A phenylalanine near the end of a helix, with acidic side chains nearby, marks this site on a putative bacterial pterin-4-alpha-carbinolamine dehydratase. The binder is an antibody Fv, numbered sequentially along each chain. All structures and outcomes here are computed, and none has been tested at the bench.

Target: MEKLSVTEIETKLKTLDSWEYIDGAIETSLEFGNFKEAFATMTRIAFECELQGHHPDWSNVYKSLNIRLNTHDAGGVTEKDFKLAKAIENIVFGE

Starting design: VH: QVQLVQSGAEVKKPGSSVKVSCKASGYNLLGVYISWVRQAPGQGLEYLGIILMEDGETNYNEKFKGRVTITADKSTSTAYMELSSLRSEDTAVYYCARGRYSPYVRVNAKYVWGQGTMVTVSS VL: DVVMTQSPLSLPVTLGQPASISCRSSQSLVSSYGFTRLYWFQQRPGQSPRRLIYEASRRDSGVPDRFSGSGSGTDFTLKISRVEAEDVGVYYCMQMTNFTQTFGQGTKLEIK

A model of the two together, with the target as the first chain:
């Protein structure tokens, strides 16, 4: 999987709503109403990560969840990162 | 990029109807809503109604209930606003705006306005 | 029905000076999940509006840091720390509770 150019990344970001390209990764910041919602959402994301075999660099402090995606083996952002980012958006906004 | 493209300007006679389209590029409809807002010349923004694109649920400003109908075509990612029984005071620029509705999370989701559609009602 | 009241309706400001716009709602804008459903928009002359602030205090992407929003419950403020020529336009607050929207009357910012 080859890393995407900045132009390719910007094009693919147009299909996502809450992600930005920052320091070699795509990133989103989420704020939940309470910790239970944050943890439940993280759990749903974790199951998707296992399904796709691709995992974020993410951090949770109480109700806040920050998610960064890149592909370390490629040295940048790849299609795998966008596939997971789309699934995360579906979890966050969907149903 | 998420873009909203609206149909072109319309000149209408009193008593007729107008239907304005709003196409939302970007293709993910989960939680996406389109709201319709108008602005008469020299006036402020006035909300007409809103639609959730995925399931078609709507809510209308009571001032316009009975005259406004908002619909969506998911296959083309297009929302429509129809205003009937037009009067001269309905002369305005009609905007669509796209956002995302998420009751349990705060996230910086894009909020985008269309270019506006001028509707002129004159005899 | 939620009523949104802005003040002032006209705001002449000297370049480089601060500006402050108040928005008051007739009901609390805090959702059952604790989110404040208050938004600020800028409409430059001849243009469509654009969002500046979401959730009362969060800047949209690409919005300069001289813009800030504050407030909670029913009383909200948009501040511009140093007004620039490009800031001329009309500013609106908007609430979105209960899947409906209400705009304030607008505040016209002009350079004097």
């Amino acid at each position: 999987m080859e890393k995407l150019s900045v132009t390719e990344i910007e094009t693919k970001l147009k299909t996502l709503d809450s992600w930005e390209y920052i320091d070699g990764a795509i990133e989103t910041s989420l704020e939940f109403g309470n910790f239970k919602e944050a943890f439940a959402t993280m759990t749903r994301i974790a199951f998707e990560c296992e399904l796709q075999g691709h995992h974020p660099d993410w951090s949770n402090v109480y109700k806040s969840l920050n998610i960064r995606l890149n592909t370390h083996d490629a040295g940048g952002v790849t299609e795998k990162d966008f596939k997971l980012a789309k699934a995360i958006e579906n979890i966050v906004f969907g149903e | 990029q998420v873009q909203l493209v609206q149909s072109g300007a319309e000149v209408k006679k009193p008593g007729s109807s107008v239907k304005v389209s709003c196409k939302a590029s970007g293709y993910n409809l989960l939680g996406v809503y389109i709201s319709w807002v108008r602005q008469a010349p020299g006036q402020g923004l006035e909300y007409l109604g809103i639609i959730l694109m995925e399931d078609g649920e709507t809510n209308y400003n009571e001032k316009f209930k009975g005259r406004v109908t908002i619909t969506a075509d998911k296959s083309t990612s297009t929302a429509y606003m129809e205003l009937s029984s037009l009067r001269s005071e309905d002369t305005a620029v009609y905007y669509c705006a796209r956002g995302r509705y998420s009751p349990y999370v705060r996230v910086n989701a894009k909020y985008v306005w269309g270019q506006g559609t001028m509707v002129t009602v004159s005899s | 029905d939620v009523v949104m009241t802005q003040s002032p309706l006209s705001l002449p400001v000297t370049l480089g000076q601060p500006a402050s716009i108040s928005c008051r709602s007739s009901q609390s804008l805090v959702s059952s999940y604790g989110f404040t459903r208050l938004y600020w928009f800028q409409q430059r002359p001849g243009q469509s509006p654009r969002r500046l602030i979401y959730e009362a205090s969060r800047r949209d992407s690409g919005v300069p840091d001289r813009f800030s929003g504050s407030g909670s419950g029913t009383d909200f403020t948009l501040k511009i720390s140093r007004v620039e020529a490009e800031d001329v336009g009309v500013y609106y607050c908007m609430q979105m509770t209960n899947f409906t929207q209400t705009f304030g009357q607008g505040t016209k910012l002009e350079i004097k």

## Heavy-chain Tyr101→Phe

Heavy-chain Tyr101, in CDR-H3, has no lasting contact with the target. Which way does predicted binding move when Tyr101→Phe removes its hydroxyl? Downward, so the starting design remains the current lead. Phe101 makes no lasting contact either, and packing elsewhere is both gained and lost, leaving the drop unexplained.

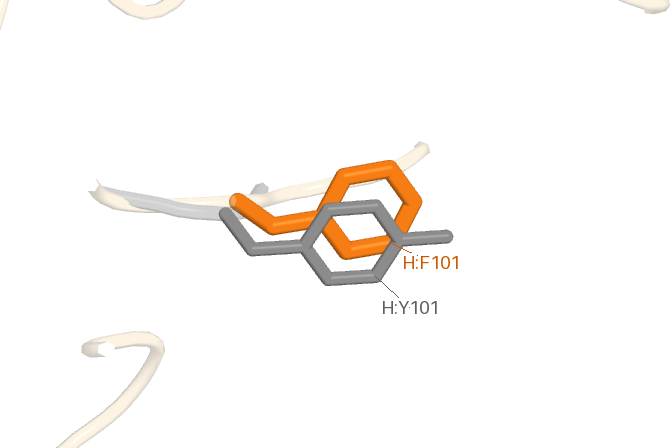
Heavy-chain Tyr101→Phe, old side chain gray and new orange, with no target residue (blue in close-ups) near enough to draw. Only one of the repeated predictions is pictured each time, with dashes for its possible hydrogen bonds; the text goes by what most predictions agree on, which may be fewer bonds.

## Heavy-chain Ser102→Asn

Next door, heavy-chain Ser102 rests against target Phe93. Does Ser102→Asn give better predicted affinity than the current lead has? Yes, and this mutant becomes the lead. Asn102 hydrogen-bonds to the backbone of target Val92, which its longer side chain probably reaches more easily. Heavy-chain Lys110 also gains a bond to the backbone of target Lys14.

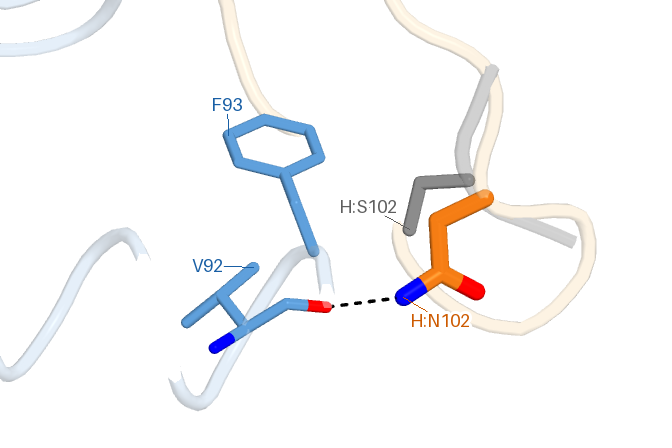
Heavy-chain Ser102→Asn beside target Val92 and Phe93.

## Heavy-chain Asn28→Leu

In CDR-H1, heavy-chain Asn28 hydrogen-bonds to target Asn90. Is modelled binding diminished in the Asn28→Leu mutant? Yes, greatly. Leucine finds no stable partner, and heavy-chain Lys110 loses its bonds to target Leu13 and Lys14. Position 28 appears to need a polar group.

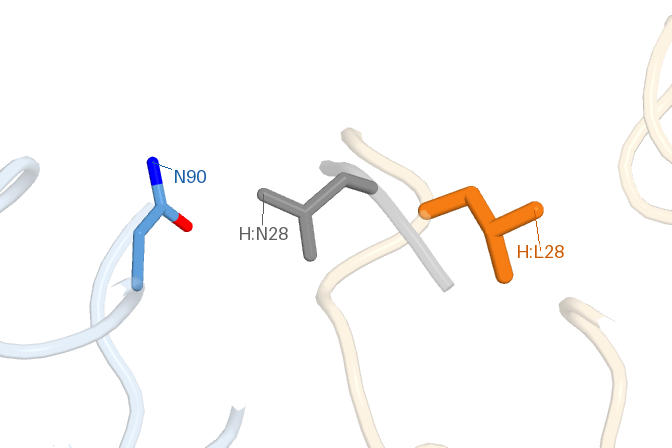
Heavy-chain Asn28→Leu with target Asn90.

## Heavy-chain Asn102→Arg

Heavy-chain Asn102→Arg replaces the amide that bonds to target Val92. Where does predicted binding go? It stays about level, and asparagine is kept. Arginine lies against target Phe93 and Gly94 and bonds to their backbone, while heavy-chain Lys110 loses hydrogen bonds to target Leu13, Lys14 and Asp17. The gains and losses may cancel.

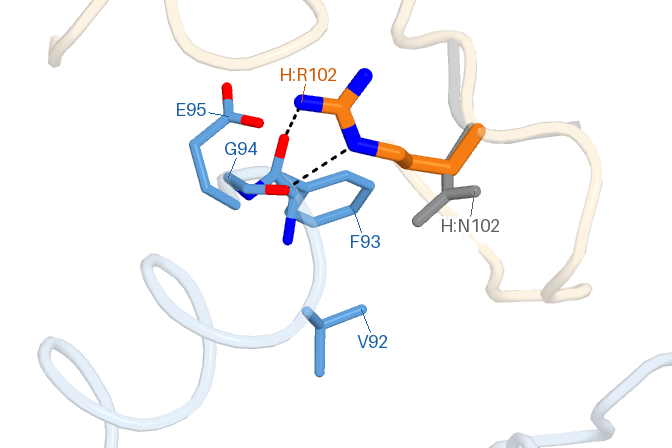
Heavy-chain Asn102→Arg with target Val92 through Glu95.

## Heavy-chain Leu30→Lys and light-chain Gln101→Glu

Heavy-chain Leu30, in CDR-H1, touches target Asn90, Phe93 and Gly94, while light-chain Gln101, in CDR-L3, has no regular target partner. Do Leu30→Lys and Gln101→Glu improve computed affinity? No, it is about equal, and neither is kept. Lysine still touches Asn90 and Gly94, and the glutamate stays unengaged, suggesting that leucine's contact with Phe93 is dispensable.

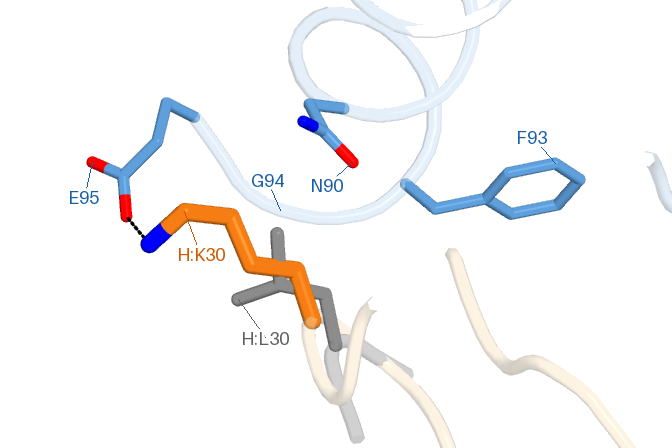
Heavy-chain Leu30→Lys near target Asn90, Phe93 and Gly94.

## Heavy-chain Arg106→His

Heavy-chain Arg106, in CDR-H3, lies along target Glu31, their backbones joined by a hydrogen bond. Does Arg106→His weaken predicted binding? Yes, sharply. The backbone bond survives, but the packing disappears. A long, positive side chain probably suits this glutamate better than a shorter, mostly neutral ring.

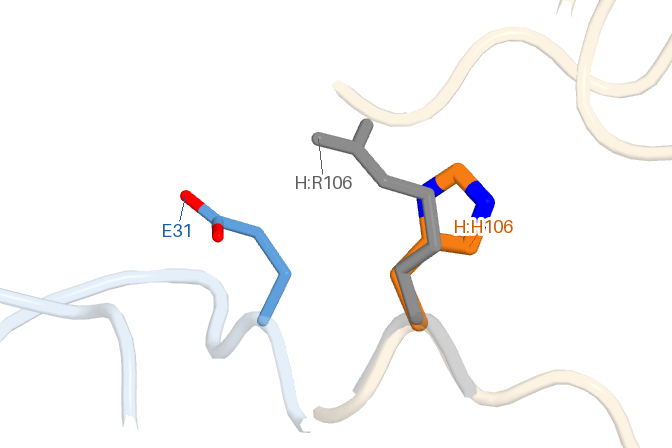
Heavy-chain Arg106→His beside target Glu31.

## Heavy-chain Asn108→Asp

Heavy-chain Asn108, also in CDR-H3, only brushes target Asp17, Ser18 and Glu20. In which direction does Asn108→Asp move modelled binding? Far downward. Aspartate still grazes Asp17 and Ser18, and light-chain Ser61 loses its hydrogen bond to Glu20. The likely cause is repulsion from this acidic patch, which needs no close contact.

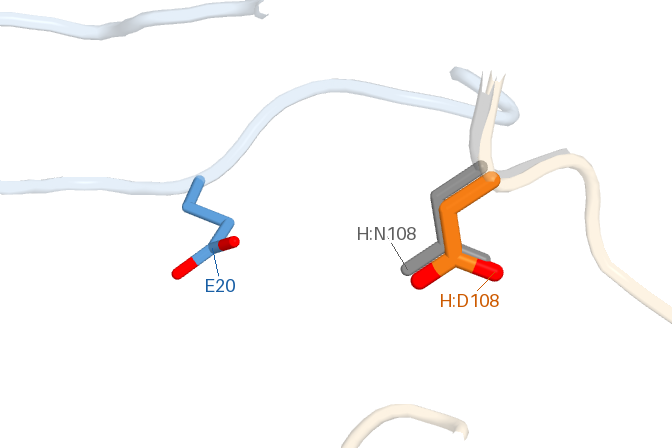
Heavy-chain Asn108→Asp near target Glu20.

## Heavy-chain Asn102→Trp

Heavy-chain Asn102→Trp puts a bulky ring where the amide bonds to target Val92. Is the expected affinity better than the current lead's? No, it is much poorer. Tryptophan presses against target Val92 and Phe93 without that bond, and heavy-chain Arg100 loses its salt bridge to target Glu89. Since asparagine and arginine both bond to the backbone here, hydrogen bonding seems to matter more than packing.

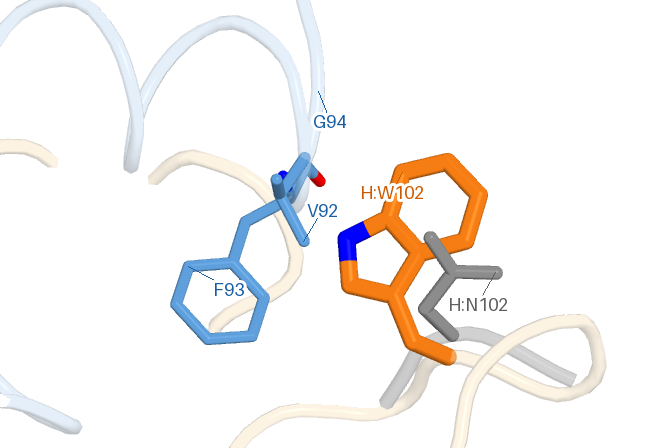
Heavy-chain Asn102→Trp with target Val92, Phe93 and Gly94.

## Light-chain Tyr33→Lys

Light-chain Tyr33, in CDR-L1, sits against target Gly33. Is predicted binding reduced in the Tyr33→Lys mutant? Yes. Lysine forms a salt bridge with target Glu37, but the Gly33 packing goes, as does the backbone bond between heavy-chain Tyr104 and Gly33. The new charge pair apparently cannot repay those losses.

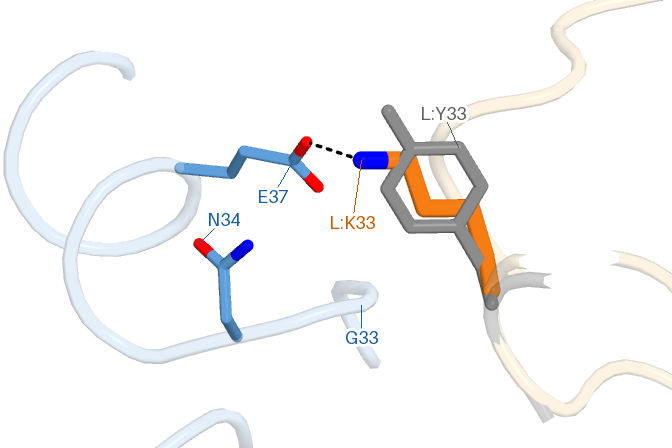
Light-chain Tyr33→Lys with target Gly33, Asn34 and Glu37.

## Heavy-chain Leu30→Tyr and light-chain Phe35→Lys

Heavy-chain Leu30 meets target Asn90, Phe93 and Gly94, and light-chain Phe35, in CDR-L1, covers target Glu31, Phe32 and Gly33. Which way do Leu30→Tyr and Phe35→Lys take computed binding? Downward. Tyrosine keeps Phe93 and Gly94, while lysine holds on to nothing on the target. Losing the light-chain ring is a plausible cause, though neither change is tested alone.

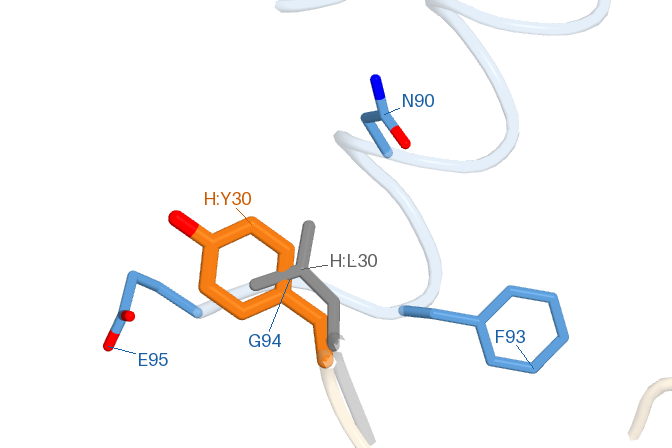
Heavy-chain Leu30→Tyr near target Asn90, Phe93 and Gly94.

## Heavy-chain Tyr27→Gln

Heavy-chain Tyr27, in CDR-H1, leans on target Thr15 and Leu16 and bonds to the backbone of Asp17. Does Tyr27→Gln raise predicted affinity? No, it is much the same, and tyrosine stays. Glutamine bonds to the backbone of Thr15 and Leu16, perhaps offsetting the bonds that heavy-chain Lys110 loses to target Leu13 and Asp17.

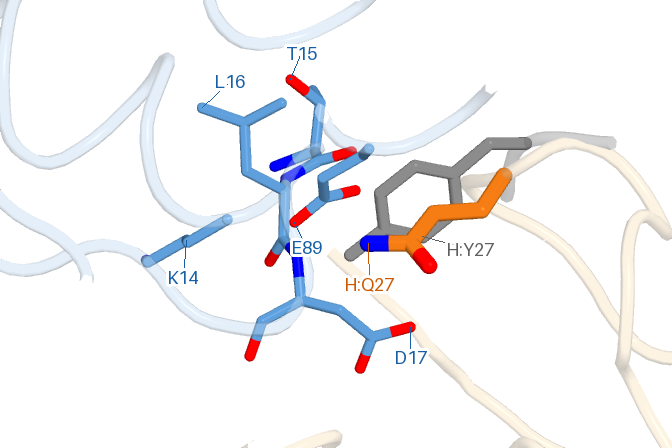
Heavy-chain Tyr27→Gln beside target Thr15, Leu16 and Asp17.

## Heavy-chain Tyr27→Leu and Val105→Trp

Heavy-chain Tyr27 contacts target Thr15 through Asp17, and heavy-chain Val105, in CDR-H3, fits against target Leu30 and Phe32. Is modelled binding diminished by Tyr27→Leu with Val105→Trp? Yes, severely. Leucine still packs but forfeits the Asp17 bond. Tryptophan leaves target Leu30 and reaches Val92 and Phe93, while heavy-chain Arg100 loses its bridge to target Glu89. The large ring may displace the loop, but either change could be responsible.

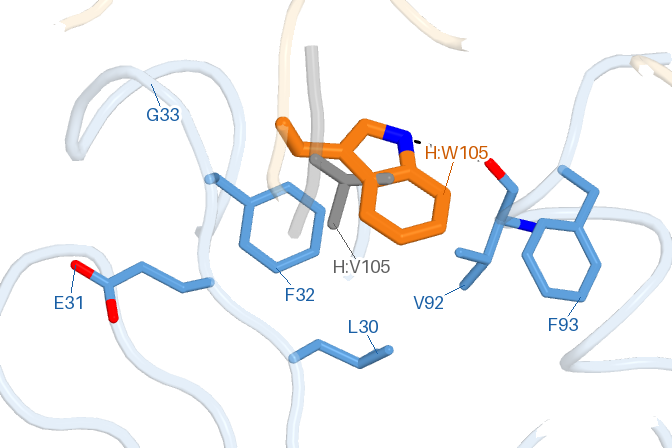
Heavy-chain Val105→Trp among target Leu30, Phe32, Val92 and Phe93.

## Heavy-chain Arg100→Glu

Heavy-chain Arg100, in CDR-H3, forms salt bridges with target Asp17 and Glu89 and rests on Phe93. Where does Arg100→Glu send predicted binding? Steeply downward. The antibody can no longer be placed reliably on the target, probably because a negative charge between these carboxylates turns attraction into repulsion.

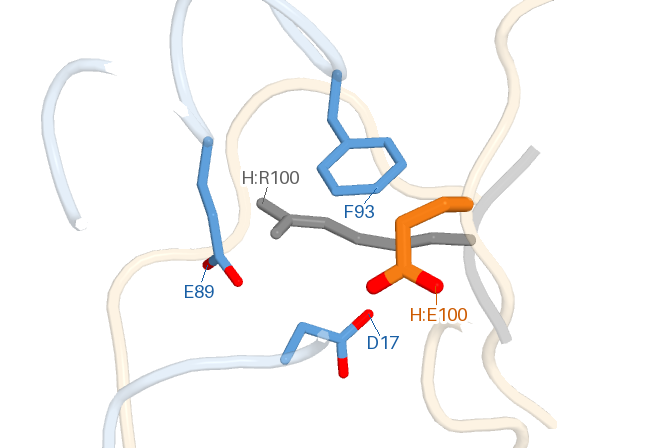
Heavy-chain Arg100→Glu with target Asp17, Glu89 and Phe93.

## Heavy-chain Asn28→Asp and Leu30→Gly

Heavy-chain Asn28 bonds to target Asn90, and heavy-chain Leu30 touches target Asn90, Phe93 and Gly94. Do Asn28→Asp and Leu30→Gly give better computed affinity? Yes, and both join Asn102 in the current lead. Aspartate forms a salt bridge with target Lys86, despite sitting near the like-charged Asp17, and glycine just skims Phe93. The bridge may help, or glycine may let the loop settle differently, but their effects cannot be separated.

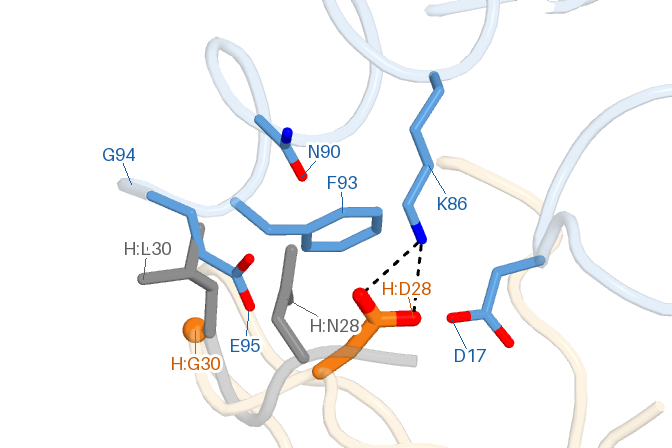
Heavy-chain Asn28→Asp and Leu30→Gly with target Asp17, Lys86, Asn90 and Phe93.

## Heavy-chain Tyr104→Arg

Heavy-chain Tyr104, in CDR-H3, shares a backbone hydrogen bond with target Gly33. Is predicted binding diminished in the Tyr104→Arg mutant? No, it is enhanced, and the change is kept. Arginine forms a salt bridge with target Glu37. That seems to outweigh losing the backbone bond and light-chain Tyr33's contact with Gly33, and bringing heavy-chain Glu54 near target Glu95.

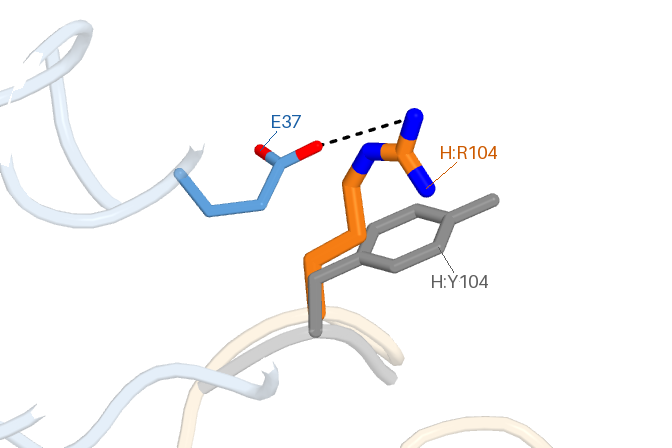
Heavy-chain Tyr104→Arg beside target Glu37.

## What the predictions favor

This last mutant is the best design overall, predicted to bind far better than the start. It carries heavy-chain Asn28→Asp, Leu30→Gly, Ser102→Asn and Tyr104→Arg.

Final design: VH: QVQLVQSGAEVKKPGSSVKVSCKASGYDLGGVYISWVRQAPGQGLEYLGIILMEDGETNYNEKFKGRVTITADKSTSTAYMELSSLRSEDTAVYYCARGRYNPRVRVNAKYVWGQGTMVTVSS VL: DVVMTQSPLSLPVTLGQPASISCRSSQSLVSSYGFTRLYWFQQRPGQSPRRLIYEASRRDSGVPDRFSGSGSGTDFTLKISRVEAEDVGVYYCMQMTNFTQTFGQGTKLEIK

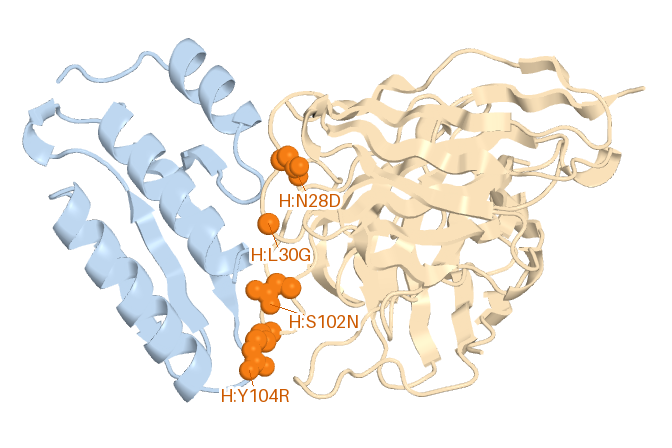
The final complex, target pale blue and binder pale orange, with side chains that differ from the start as orange spheres.

The predictions favor a positively charged CDR-H3 facing the target's acids. Heavy-chain Arg100 pairs with target Asp17 and Glu89, Arg104 with Glu37, and Arg106 with Glu31. Heavy-chain Arg98 and light-chain Arg58 add salt bridges, and heavy-chain Lys110 holds the target backbone, though these positions are never varied.

Among these charges, the compact heavy-chain Val105, Val107 and Ala109 cover the hydrophobic patch of target Leu30, Phe32 and Phe93, with the ring of light-chain Phe35 alongside. Heavy-chain position 102 does best with a side chain that hydrogen-bonds to the target backbone. Position 28 of that chain favors a polar residue, with aspartate faring best in the company of Gly30. Its bridge to target Lys86 does not persist in the final model.

The predictions argue against negative charge at heavy-chain 100 or 108, leucine at 28, phenylalanine at 101, histidine at 106, and tryptophan at 102 and possibly 105. A new salt bridge is no guarantee of improvement: reaching target Glu37 is favored with arginine at heavy-chain 104 but disfavored with lysine at light-chain 33.